The target was a bacterial protein containing a cyclic nucleotide-binding domain. Its site for the binder was a mostly helical surface with both hydrophobic and charged side chains.

Target sequence: MRQNTYGSKTEPPTKGMKMAKKSNHHLQYAEFAFAASANPQELETLCRLTTRIDVKKGSILMHQGAFGNEVLLLVHGQLVIEKDGKLIASIAPGAVVGERAVILNEPRDATVRAAFDATILAMSRSEFNTLLAECPSIARNILEEALTRA

Starting binder, an 84-residue miniprotein: DEEEESEEEFEELIEEFKKALRRMPPEDLPPFIPFIMELLKFRRGPDGNNPEDREEVEAEFRRFVRRFWALLGRAYRRRKRRRA

Co-folded model of the target and the binder:
Amino acid sequence: MRQNTYGSKTEPPTKGMKMAKKSNHHLQYAEFAFAASANPQELETLCRLTTRIDVKKGSILMHQGAFGNEVLLLVHGQLVIEKDGKLIASIAPGAVVGERAVILNEPRDATVRAAFDATILAMSRSEFNTLLAECPSIARNILEEALTRA
Amino acid sequence: DEEEESEEEFEELIEEFKKALRRMPPEDLPPFIPFIMELLKFRRGPDGNNPEDREEVEAEFRRFVRRFWALLGRAYRRRKRRRA
Repeated sequence: MRQNTYGSKTEPPTKGMKMAKKSNHHLQYAEFAFAASANPQELETLCRLTTRIDVKKGSILMHQGAFGNEVLLLVHGQLVIEKDGKLIASIAPGAVVGERAVILNEPRDATVRAAFDATILAMSRSEFNTLLAECPSIARNILEEALTRA
Repeated sequence: DEEEESEEEFEELIEEFKKALRRMPPEDLPPFIPFIMELLKFRRGPDGNNPEDREEVEAEFRRFVRRFWALLGRAYRRRKRRRA
């Protein structure tokens, strides 16, 4: 029995085919750490700027050493961080991943893999920059978490 | 010894930044966002093992921290005057 651990790193989310979000979806994110203290308008903006994606256990979301433009917020499941083939951290819902490489414009410093089936909110560099500019509470939460990672 | 002391000092500064950011009202945050993004540069791992580059990075970091605390102190004084 073989498990496909590949995520497609050449297949970015397709934003142009997305339909409008349902009116109350933004409220479900209020409970997550990345949205702490966010007002309803910030939550609506978060929903507009992100794409919700379900991924299967074992999927690789980011490859160590690769360039990528995406920042992810974990809303369900669990991710693991692997560096040089070693597990170095696990990530729970409410966390951001990939923001440092995008902020610094550097290659991914670790591989990110889904430990279980997971749901993420994905955004491009341009959407991430818009989020930081328009959503100060969410921006603070994300940047504070980035400062915490050693 | 000195490396361990610097890392502890750096981590204490990070915790003080996080405390200050949590207490800050949203209207005061935007000027700090570029400073926070710049601070993340100092958390990058070494690209080279040149000691002079490391010393320059450390000196730049300490200057940045002084500017950050000065900016924070001005914001705090303005809030105190408005409440008084």

Every structure and every effect described here came from computation, and none was measured.

On the target, the site included the nonpolar residues I103, L104, P136, L143, A146 and L147 and the charged residues R100, E106, R140 and E144. The starting binder met it with helices 1 and 2 and the loop after each. Each design was made from the running best, initially this binder, and compared with it.

Design 1, L21P + L39E, gave a predicted loss of affinity. Binder L21, in helix 1, had packed against target R140 and hydrogen-bonded to it through the backbone, while binder L39, in helix 2, had rested on target L147. The variant could not be placed reliably on the target. Proline lacks the amide hydrogen that a helix needs, and glutamate puts a charge beside a hydrophobic partner, so either might have been responsible.

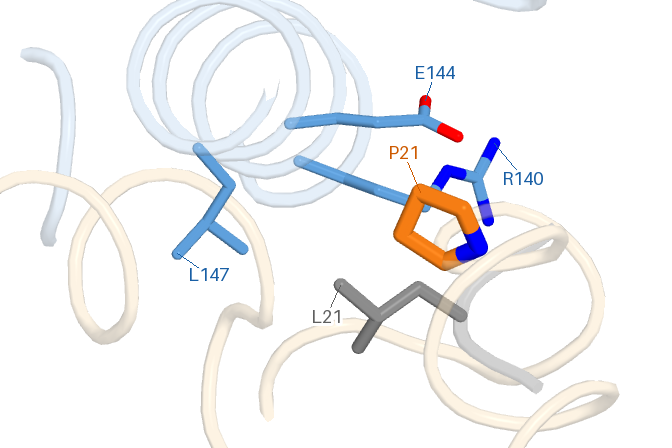
L21P near target R140, E144 and L147, overlaid on the earlier pose, with the old side chain gray, the new one orange and target residues blue. Here and below, any dashes link polar atoms that lie close in one sampled model; a bond that most other predictions lack is treated as absent in the text.

With design 2, R22Y + R43Q + R44V, predicted affinity fell. Binder R22, in helix 1, had formed a salt bridge with target E144. In the loop after helix 2, R43 had made a backbone hydrogen bond to target R100, and R44 had packed on target L104 and paired with E106. The new binding mode was uncertain, but neither tyrosine nor valine can form a salt bridge, which may explain the loss.

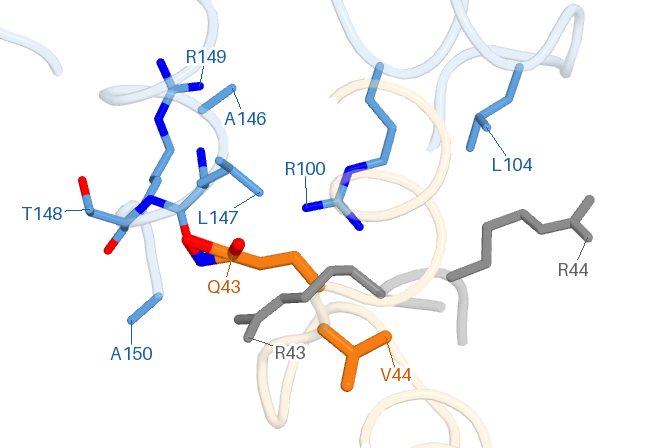
R43Q and R44V with target R100, L104 and A146 through A150.

Design 3 combined L29V + I33G and also brought a predicted loss. In binder helix 2, L29 had lain against target P136 and R140, and I33 against target L143. No dependable complex emerged. Both mutations removed nonpolar bulk and probably left this surface less well covered, and glycine may also have loosened the helix.

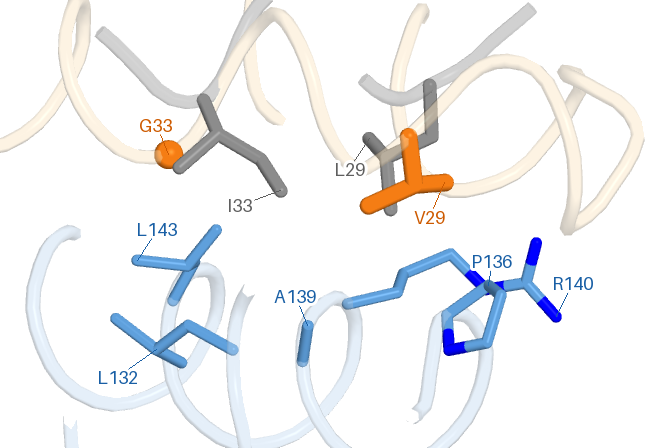
L29V and I33G with target L132, P136, A139, R140 and L143.

Predicted affinity dropped in design 4, L39R + R43A. The binder's L39 had packed on target L147 and its R43 had hydrogen-bonded to target R100, but the variant's contacts could not be established. Both charged replacements for L39 had now appeared in losses, suggesting a need for a hydrophobic side chain there, although neither was tested alone.

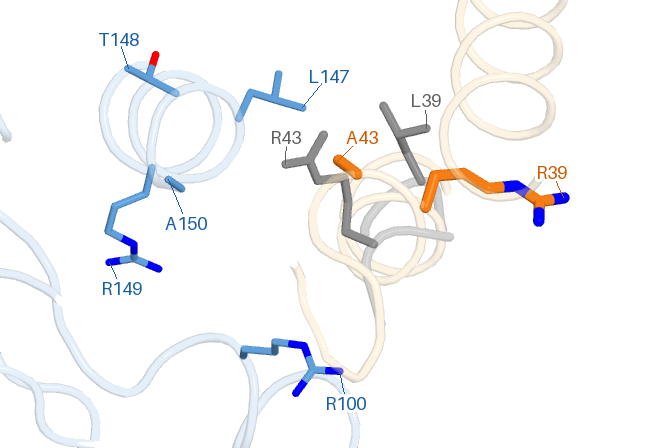
R43A and L39R with target R100 and L147 through A150.

Design 5, I36A + R43Y, produced a predicted gain. Binder A36, in helix 2, still packed on target L143, whereas Y43 gave up the hydrogen bond and only grazed target R100, L147 and A150. Elsewhere, binder I33 gained contact with target A139, and binder M37 with L132 and L143, while binder M24 lost its backbone hydrogen bond to target R140. The smaller alanine may have let helix 2 settle closer, and tyrosine removed a positive charge near R100, but their contributions could not be separated. Both mutations were carried forward.

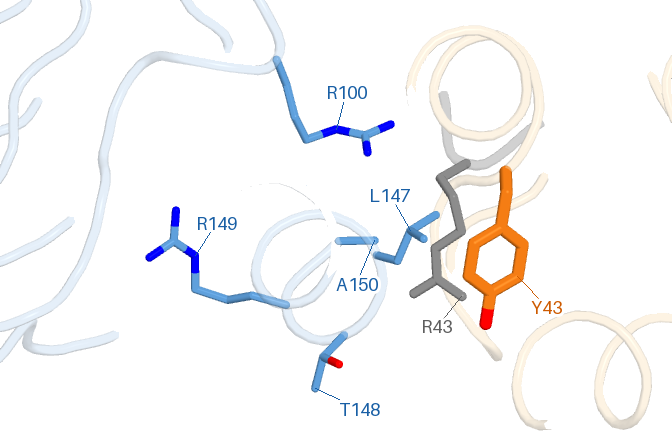
R43Y with target R100 and L147 through A150.

For design 6, K18I + M24D, the predicted loss was large. Binder K18, in helix 1, had packed on target E144 and L147 and hydrogen-bonded to T148. M24, in the following loop, had only brushed target R140. The variant had no reliable placement, and the old contacts did not reveal which mutation mattered. Isoleucine gave up a hydrogen bond, while aspartate put a charge where methionine might have supported the binder's own fold.

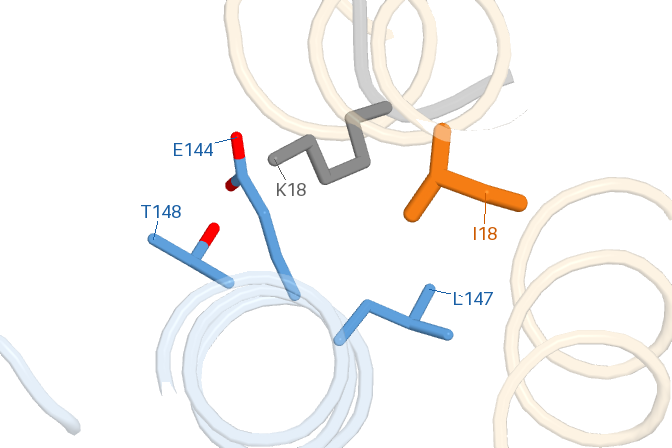
K18I, overlaid on the earlier pose, with target E144, L147 and T148.

Predicted affinity rose with design 7, E2A + L21F. Binder position 2, at the start of helix 1, made no persistent target contact before or after. F21 kept the leucine's packing and backbone hydrogen bond with target R140 and also reached L143. The binder's M24 regained its hydrogen bond to R140, although its F17 lost packing on target L147, and its K18 on both E144 and L147. A ring spanning the arginine's aliphatic stem and the nearby leucine was a plausible source of the gain, though E2A could have contributed. This design became the running best.

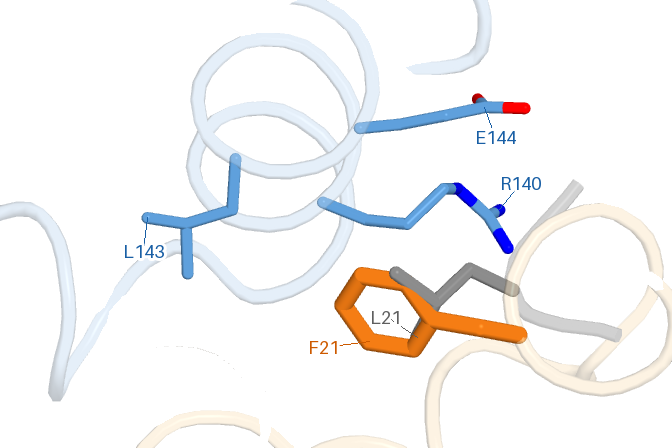
L21F with target R140, L143 and E144.

Design 8, R22H + L29E, sent predicted affinity down sharply. Binder R22 had made a backbone hydrogen bond to target R140 as well as packing and a salt bridge with E144, and binder L29 had covered target P136 and R140. The new arrangement was unresolved. Histidine is shorter than arginine and mostly neutral, and glutamate is a poor partner for a proline ring, even with an arginine nearby.

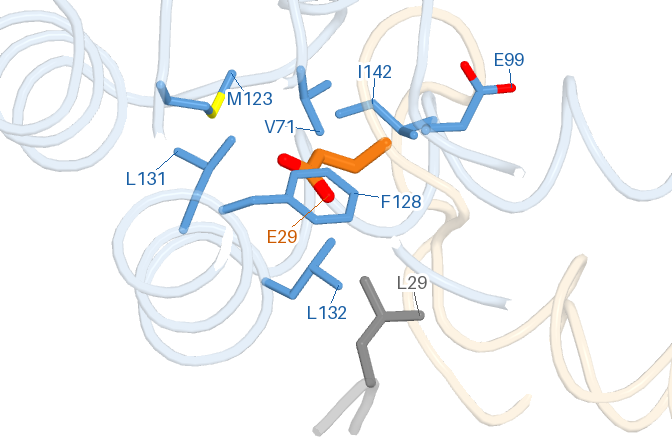
L29E, overlaid on the earlier pose, with target V71, E99, M123, F128, L131, L132 and I142.

A large predicted loss followed from design 9, F21Y + P26Y + L40M. Binder F21 had packed on target R140 and L143. In helix 2, P26 had lightly touched target P136 and S137, and L40 had packed on target A146 and L147. With no trustworthy complex, the cause remained open. Tyrosine might have buried a hydroxyl at position 21 or disturbed the start of the helix at position 26, and methionine is more flexible than the leucine it replaced.

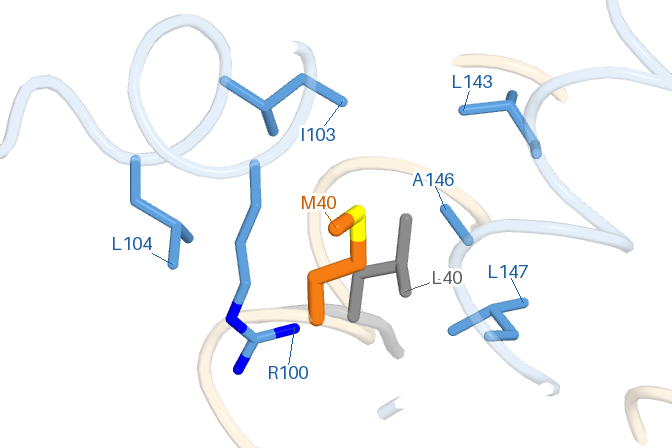
L40M with target R100, I103, L104, L143, A146 and L147.

In design 10, R22H + A36S + L40M, predicted affinity declined. Binder H22 packed on target E144 and hydrogen-bonded to it, keeping the backbone bond to R140 but losing the salt bridge. S36 barely reached target L143 and L147, where alanine had packed on L143. M40 retained target A146 and L147 and extended to R100, I103 and L104. That wider reach apparently did not offset the lost charge pair or the polar serine beside a leucine, and it may not have been a benefit at all.

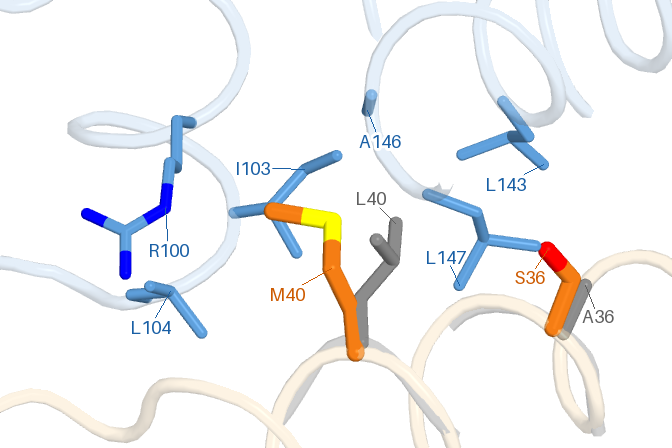
L40M and A36S with target R100, I103, L104, L143, A146 and L147.

Design 11 introduced L40W + K41I, and the result was a predicted loss. Binder W40 kept target A146 and reached R100 and I103 but left L147. Next to it in helix 2, I41 added target I103 to the lysine's contact with L104. Binder K18 and F21 gained contact with L147, while binder I33 lost L143. The bulky tryptophan may have shifted helix 2, showing how new contacts can come at the expense of existing ones.

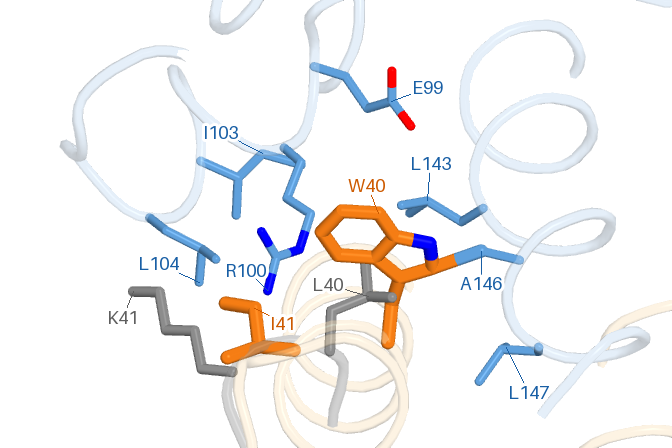
L40W and K41I with target E99, R100, I103, L104, L143, A146 and L147.

Design 12, F21L + R22K, lowered predicted affinity. Binder L21 held on to target R140 but no longer reached L143. K22 preserved the salt bridge with target E144 while losing arginine's packing there and its backbone hydrogen bond to R140. Binder F17 and K18 gained packing on target L147, and Y43 a backbone bond to R100, without making up the difference. The result supported the value of the ring at position 21 and hinted that R22 supplied more than charge.

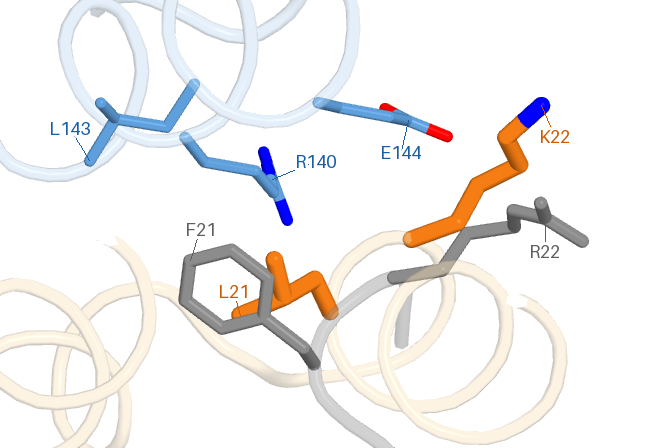
F21L and R22K with target R140, L143 and E144.

Predicted affinity fell steeply for design 13, M24W + A36W + M37V. Binder M24 had hydrogen-bonded through the backbone to target R140, A36 had sat against L143, and M37, in helix 2, had touched I103, L132 and L143. The variant found no convincing position. Tryptophan was probably too large for the space that alanine had occupied, although the other mutations could also have disrupted packing.

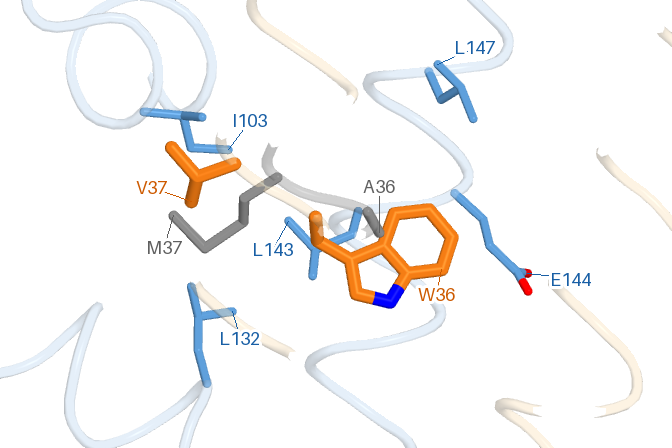
M37V and A36W with target I103, L132, L143, E144 and L147.

Design 14, R23Y + L29R, likewise gave a large predicted loss. Binder R23, at the end of helix 1, had scarcely touched target R140, whereas L29 had packed on both P136 and R140. The new contacts were uncertain, but arginine at position 29 could have been repelled by R140. Valine, glutamate and arginine there had all accompanied losses, consistent with a preference for leucine's size and hydrophobicity.

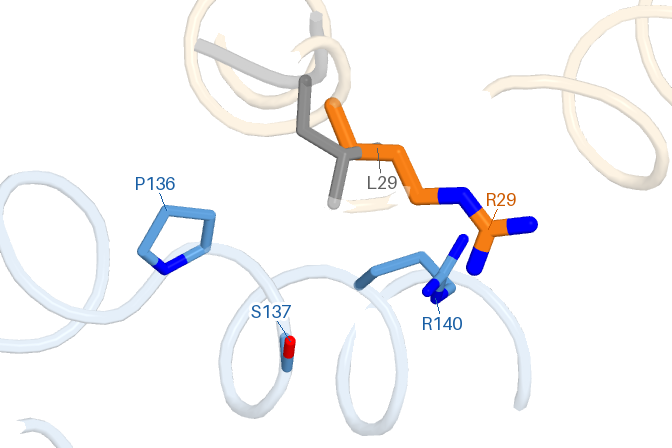
L29R, overlaid on the earlier pose, with target P136, S137 and R140.

With design 15, I33M + L40A, predicted affinity dropped far below that of the running best. Binder I33 had packed on target A139 and L143, and L40 on target A146 and L147. No well-defined complex was obtained. Alanine would likely have left a gap at position 40, and flexible methionine may have fitted position 33 less snugly than isoleucine.

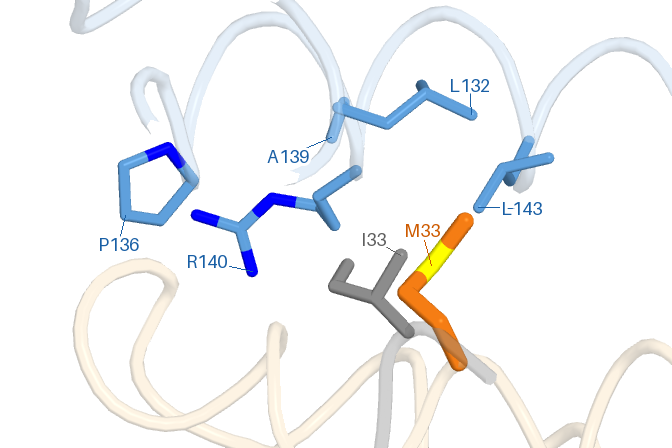
I33M, overlaid on the earlier pose, with target L132, P136, A139, R140 and L143.

Design 16, K18I + P34K + M37I, yielded a large predicted gain. Binder K18 had by then only skimmed target L147, and I18 packed on target E144. I37 kept target L143 but gave up methionine's contacts with I103 and L132. Position 34, in helix 2, had no steady target contact with either residue. Binder F17 regained target L147, and binder I33 added P136.

These contacts did not fully explain the size of the gain. Replacing a proline may have steadied helix 2, and the isoleucines may have fitted more closely. K18I had also been part of the large loss in design 6, which pointed to M24D or the different background as the trouble there. All three mutations were kept.

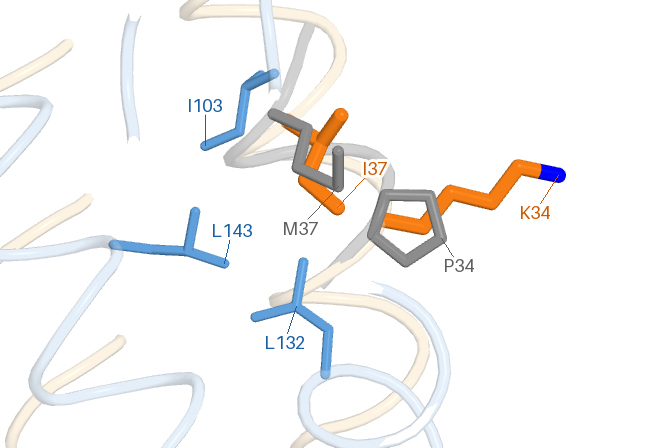
M37I and P34K with target I103, L132 and L143.

Design 16 was the best overall, with a confidently modelled interface and a large predicted gain over the start. It carried E2A + K18I + L21F + P34K + I36A + M37I + R43Y.

Final binder sequence: DAEEESEEEFEELIEEFIKAFRRMPPEDLPPFIKFAIELLKFYRGPDGNNPEDREEVEAEFRRFVRRFWALLGRAYRRRKRRRA

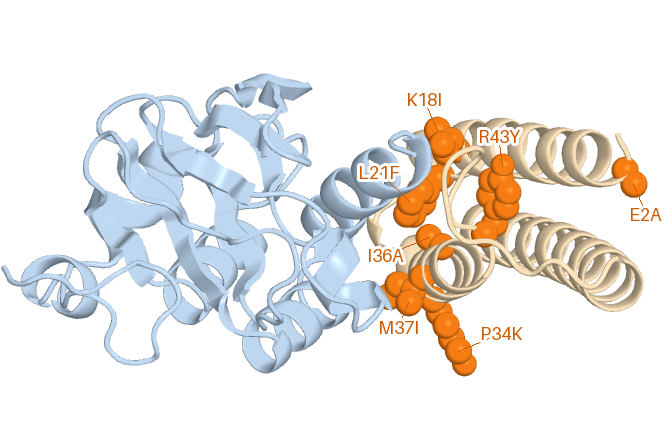
The final complex, with the target pale blue, the binder pale orange and the side chains that differ from the start as orange spheres.

The predictions favored a binder that covered the target helix from P136 to L147 with closely fitted hydrophobic side chains. Target L143 was central, meeting the binder's aromatic F21, branched I33 and I37, and small A36. Binder L29 covered P136 and R140, F17 and L39 met L147, and medium-sized L40 spanned I103, A146 and L147. Around this core, binder I18 packed on target E144, K41 and R44 packed on L104, and positions 21, 22 and 24 made backbone hydrogen bonds to R140. Arginines at binder positions 22 and 44 paired with target E144 and E106.

Because mutations always came in groups, the preferences at single positions remained inferences. The predictions argued against charge at binder positions 29 and 39, proline at 21, polar or very large residues at 36, and either shrinking or enlarging L40. They favored keeping the salt bridges and matching each hydrophobic side chain to the space available.